Target, NADH dehydrogenase [ubiquinone] 1 beta subcomplex subunit 7 from Harpegnathos saltator: MLVSEEDMIAAKIPLNKRDFCAHKYMDLLECQRHHYPFMLKCAHEKHEYHHCLADDAVLRLKEYERERRLLERKKRIQATAA

Starting antibody Fv, numbered sequentially along each chain: VH: EVQLVESGGGLVQPGGSLRLSCAASEFNVRYYYMSWVRQAPGKGLEWVSVITSEGRIYYADSVKGRFTISRDNSKNTLYLQMNSLRAEDTGVYYCARDLLSRFDYWGQGTLVTVSS VL: DIQMTQSPSSLSASVGDRVTITCQASQDVRYLLNWYQQKPGKAPKLLIFDATTLHTGVPSRFSASGSGTDFTFTISSLQPEDIATYYCHQAQDYPLTFGQGTRLEIK

All structures and binding changes here are computed predictions, unconfirmed by measurement.

The first mutant is heavy-chain Y31N + Y33D + light-chain D50P. Y31 rests against target L2 and H23, Y33 contacts target E30 and the C31 backbone, and D50 pairs with target R33. The predicted interaction suffers. No reliable pose emerges; losing two rings and a salt bridge may be responsible, but the effects cannot be separated.

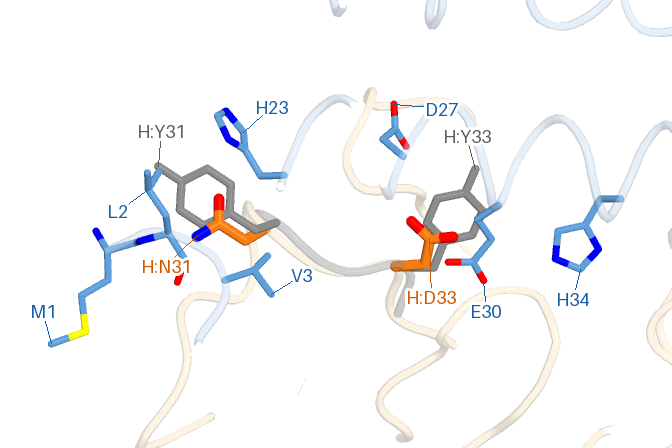
Heavy-chain Y31N + Y33D overlaid on the earlier pose near target L2, H23 and E30, with old side chains gray, new ones orange and target residues blue. Here and below, any dashes link polar atoms that lie close in one sampled model; the text counts only contacts that most of the models share.

Heavy-chain L100E replaces a CDR-H3 leucine nestled against target A11, L29 and E30. Predicted affinity is compromised. The pose is uncertain, but a carboxylate probably fits poorly among nonpolar side chains and beside another acid.

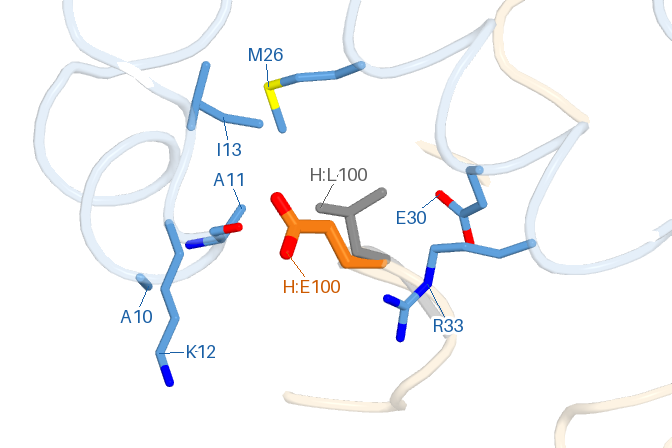
Heavy-chain L100E overlaid on the earlier pose near target A11, M26 and E30.

Light-chain L32W changes a CDR-L1 leucine lying against target R33. What follows for modelled binding is impairment. The new contacts are unresolved; tryptophan may be too bulky here.

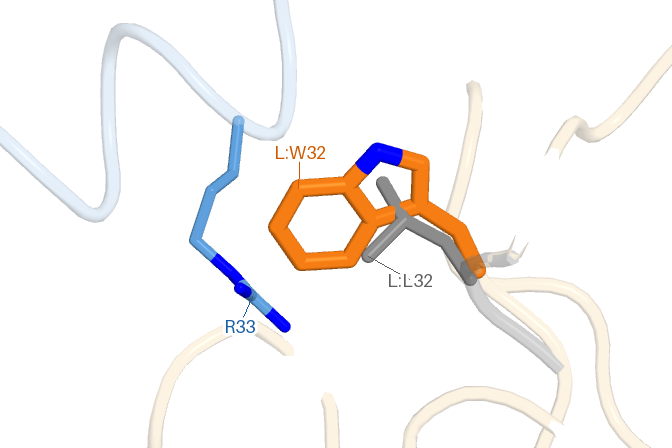
Light-chain L32W overlaid on the earlier pose beside target R33.

Heavy-chain N28K adds a positive charge at a CDR-H1 position with no consistent target contact. The computed interaction suffers. There is no dependable pose, and the contacts do not explain the loss.

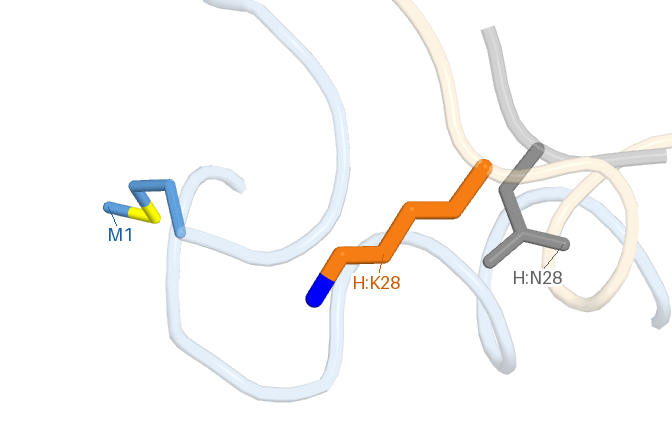
Heavy-chain N28K with target M1.

Heavy-chain Y58D removes a CDR-H2 tyrosine that hydrogen-bonds to target H35. Expected affinity is compromised. The complex cannot be placed reliably, but the short aspartate may give up the tyrosine's reach while adding unwelcome charge to a loop facing target acids.

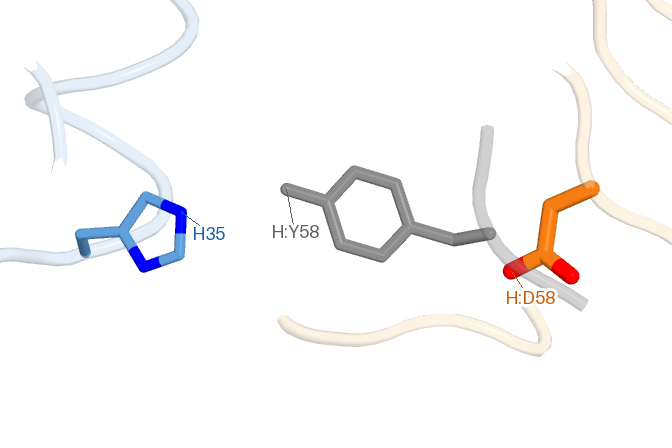
Heavy-chain Y58D with target H35.

Heavy-chain Y32S shrinks a CDR-H1 tyrosine that leans on target V3 and D7 and hydrogen-bonds to the latter. The predicted result is impaired binding. The geometry is unclear, though serine is probably too small to cover this patch.

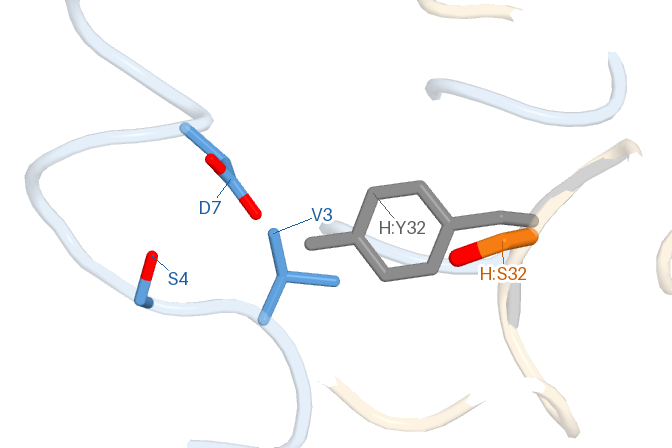
Heavy-chain Y32S with target V3, S4 and D7.

Light-chain Q92L replaces a CDR-L3 glutamine hydrogen-bonded to the backbone of target Y36. The modelled interaction is essentially unaffected, and the starting design remains the current lead. The leucine's backbone bonds to target H34, while heavy-chain R56 and Y58 lose bonds to target K41 and H35. The glutamine side chain appears dispensable.

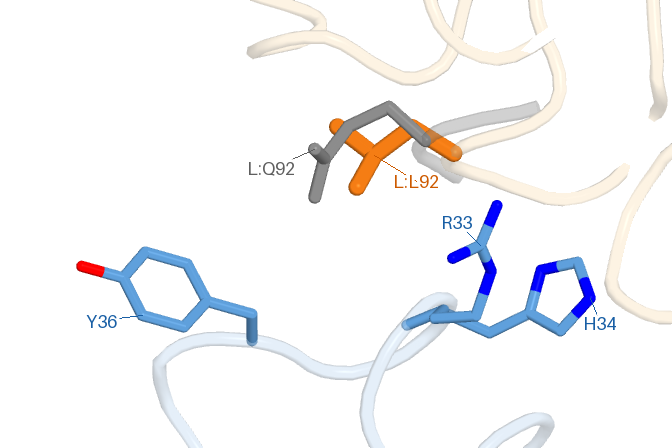
Light-chain Q92L with target R33, H34 and Y36.

Heavy-chain R97N removes the CDR-H3 arginine that forms a salt bridge with target D7. Predicted affinity is compromised. No trustworthy pose results, but a short, neutral asparagine presumably cannot replace the charge pair.

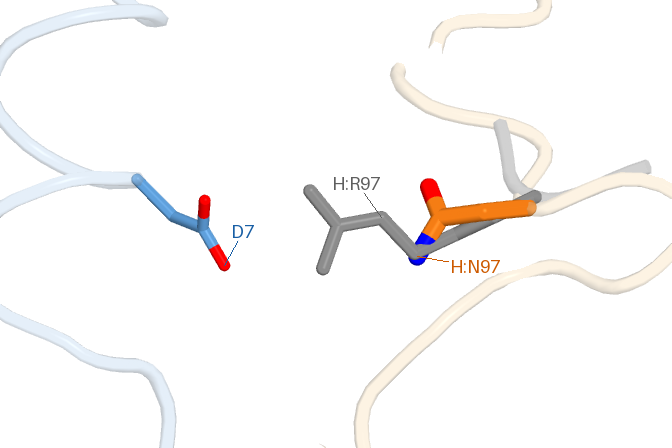
Heavy-chain R97N overlaid on the earlier pose beside target D7.

Heavy-chain Y32F keeps the ring that meets target V3 and D7 but drops the hydroxyl. Almost no net effect on binding is predicted, and the swap is not kept. Phenylalanine still touches target D7, without the hydrogen bond. Set beside Y32S, this suggests that the ring matters more than the hydroxyl.

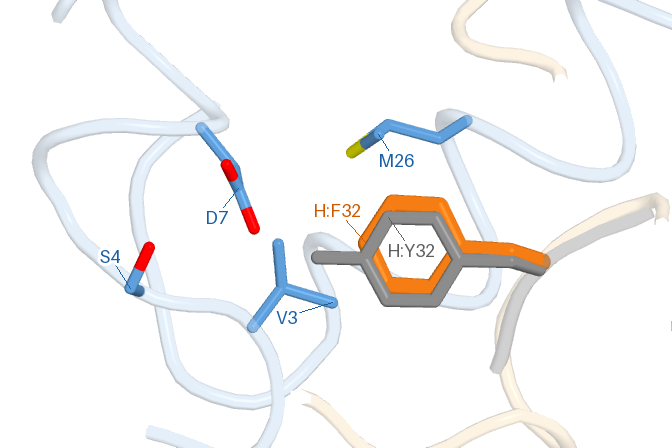
Heavy-chain Y32F with target V3, S4, D7 and M26.

Heavy-chain S53V + D98K changes a CDR-H2 serine hydrogen-bonded to target D27 and a CDR-H3 aspartate close to target E30. The predicted interaction benefits, making this mutant the current lead. V53 keeps contact with target D27 without the hydrogen bond, and K98 forms a salt bridge with target E30. Turning repulsion into attraction is a plausible reason, although neither swap is tested alone.

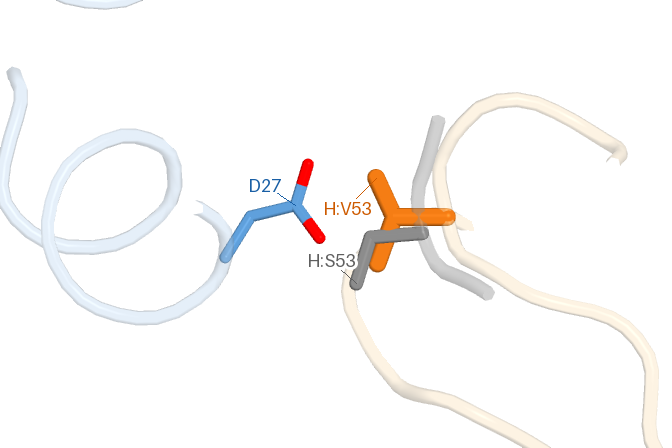
Heavy-chain S53V with target D27.

The next mutant is heavy-chain L100F + Y105F + light-chain D93N. L100 sits against target A11, L29, E30 and R33, while Y105 and D93 only graze target E6 and H34, respectively. Computed affinity is severely compromised. With no reliable pose, crowding by the ring at heavy-chain 100 is only a guess, and the other swaps may contribute.

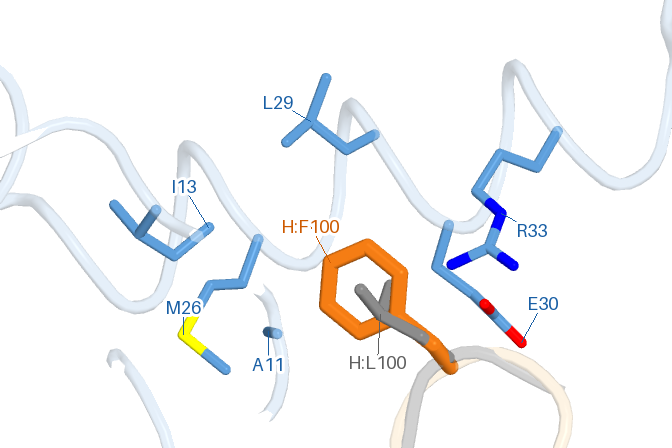
Heavy-chain L100F with target A11, L29, E30 and R33.

Heavy-chain Y33S + R97Y + L100F changes the tyrosine against target E30, the arginine paired with target D7, and the same closely surrounded leucine. A large impairment of binding is predicted. The new contacts are unknown, but disturbing several anchors at once probably explains it.

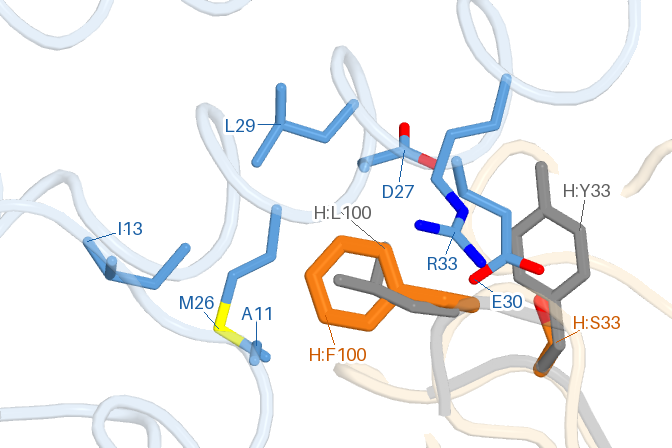
Heavy-chain Y33S + L100F overlaid on the earlier pose near target A11, D27, E30 and R33.

In heavy-chain V53S + I57T + S101F, the original valine touches target D27, the isoleucine has no lasting contact, and the serine hydrogen-bonds to target E30 and R33. The expected interaction is about the same, so the current lead stays. S53 regains its bond to target D27 and F101 lies against target E30 and R33, but heavy-chain L100 loses its backbone bonds to those two residues. Gains and losses may cancel.

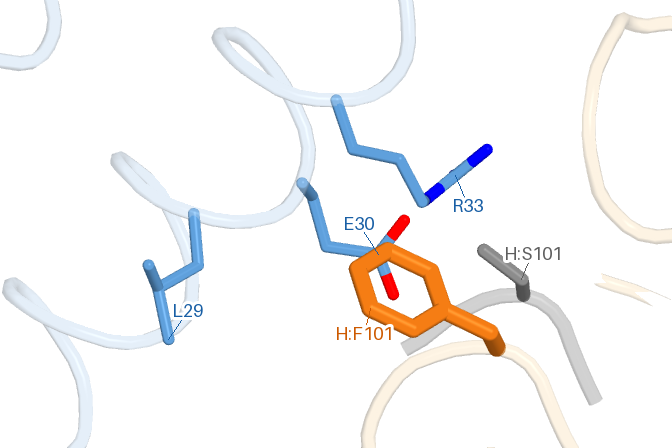
Heavy-chain S101F with target L29, E30 and R33.

Light-chain L32F + T53N + D93G alters the leucine against target R33 and two residues that merely brush target K12 and H34. Predicted affinity is improved, and all three swaps join the current lead. F32 rests on target R33, N53 hydrogen-bonds to target K12, and G93 stays marginal. Heavy-chain Y32 and Y33 also gain bonds to target S4 and D27. The new polar contacts may help, as may a ring smaller than tryptophan beside the arginine, but no single swap can be credited.

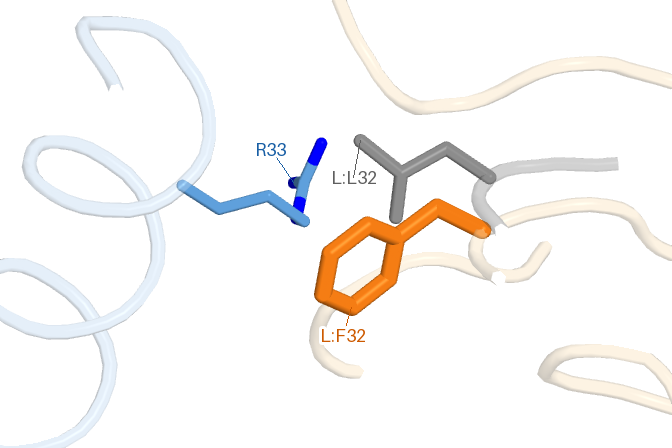
Light-chain L32F with target R33.

Heavy-chain R102S shortens a CDR-H3 arginine that hydrogen-bonds to the backbone of target A10. What follows for modelled binding is severe impairment. Serine makes no stable target contact, and heavy-chain L99 also loses touch with target A10. The arginine's reach probably secures this side of the loop.

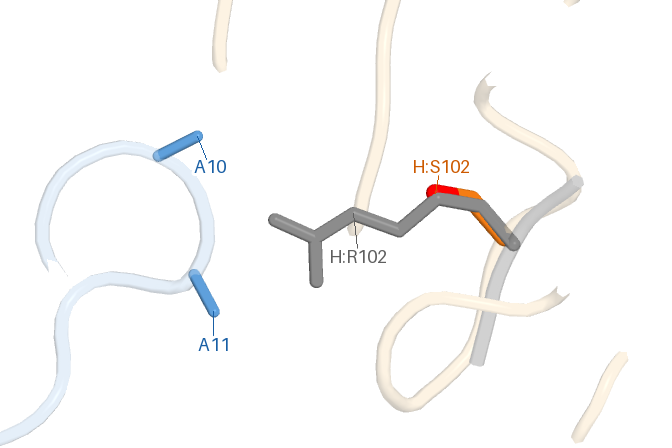
Heavy-chain R102S with target A10 and A11.

Heavy-chain E54S replaces a CDR-H2 glutamate that pairs with target K24 but also lies near target D27 and E48. The predicted interaction benefits, and the swap is kept. Serine hydrogen-bonds to target D27 and E45, while heavy-chain Y33 and R56 gain bonds to the backbones of target D27 and K41. Relief from repulsion, together with these bonds, seems to outweigh the lost salt bridge.

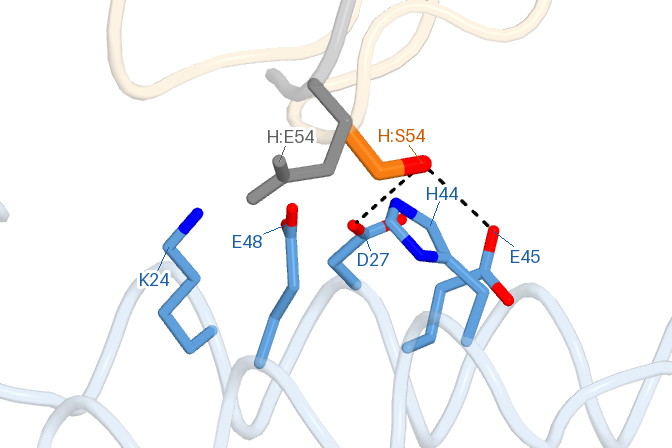
Heavy-chain E54S with target K24, D27, E45 and E48.

The best design overall carries heavy-chain S53V + E54S + D98K and light-chain L32F + T53N + D93G. Its predicted binding is far better than the starting design's, with moderate confidence in the modelled interface.

Final sequence: VH: EVQLVESGGGLVQPGGSLRLSCAASEFNVRYYYMSWVRQAPGKGLEWVSVITVSGRIYYADSVKGRFTISRDNSKNTLYLQMNSLRAEDTGVYYCARKLLSRFDYWGQGTLVTVSS VL: DIQMTQSPSSLSASVGDRVTITCQASQDVRYFLNWYQQKPGKAPKLLIFDATNLHTGVPSRFSASGSGTDFTFTISSLQPEDIATYYCHQAQGYPLTFGQGTRLEIK

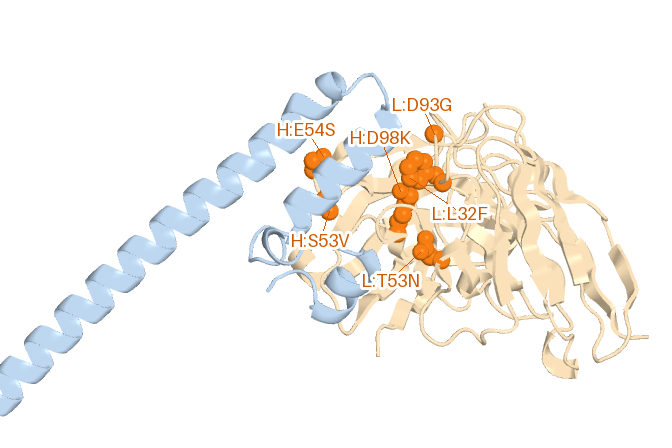
The final complex, with the target pale blue, the binder pale orange and side chains that differ from the start as orange spheres.

The predictions favor a heavy chain that complements the target's acids: R97 for target D7, K98 for target E30, R56 for target E45, and a small, neutral hydrogen-bond donor at 54 for target D27 and E45. They also favor heavy-chain R102 reaching the target A10 backbone, an aromatic ring at heavy-chain 32, and leucine at heavy-chain 100, which ends up alongside L99 against target A11 and M26. Heavy-chain Y31 and Y33 look worth keeping, as do light-chain F32 on target R33 and light-chain N53 at target K12, although the evidence for these, as for heavy-chain K98, comes from combined swaps.

The choices to avoid are acids at heavy-chain 54, 58 and 100, shorter replacements for heavy-chain R97 and R102, serine at heavy-chain 32, lysine at heavy-chain 28, tryptophan at light-chain 32, and possibly phenylalanine at heavy-chain 100.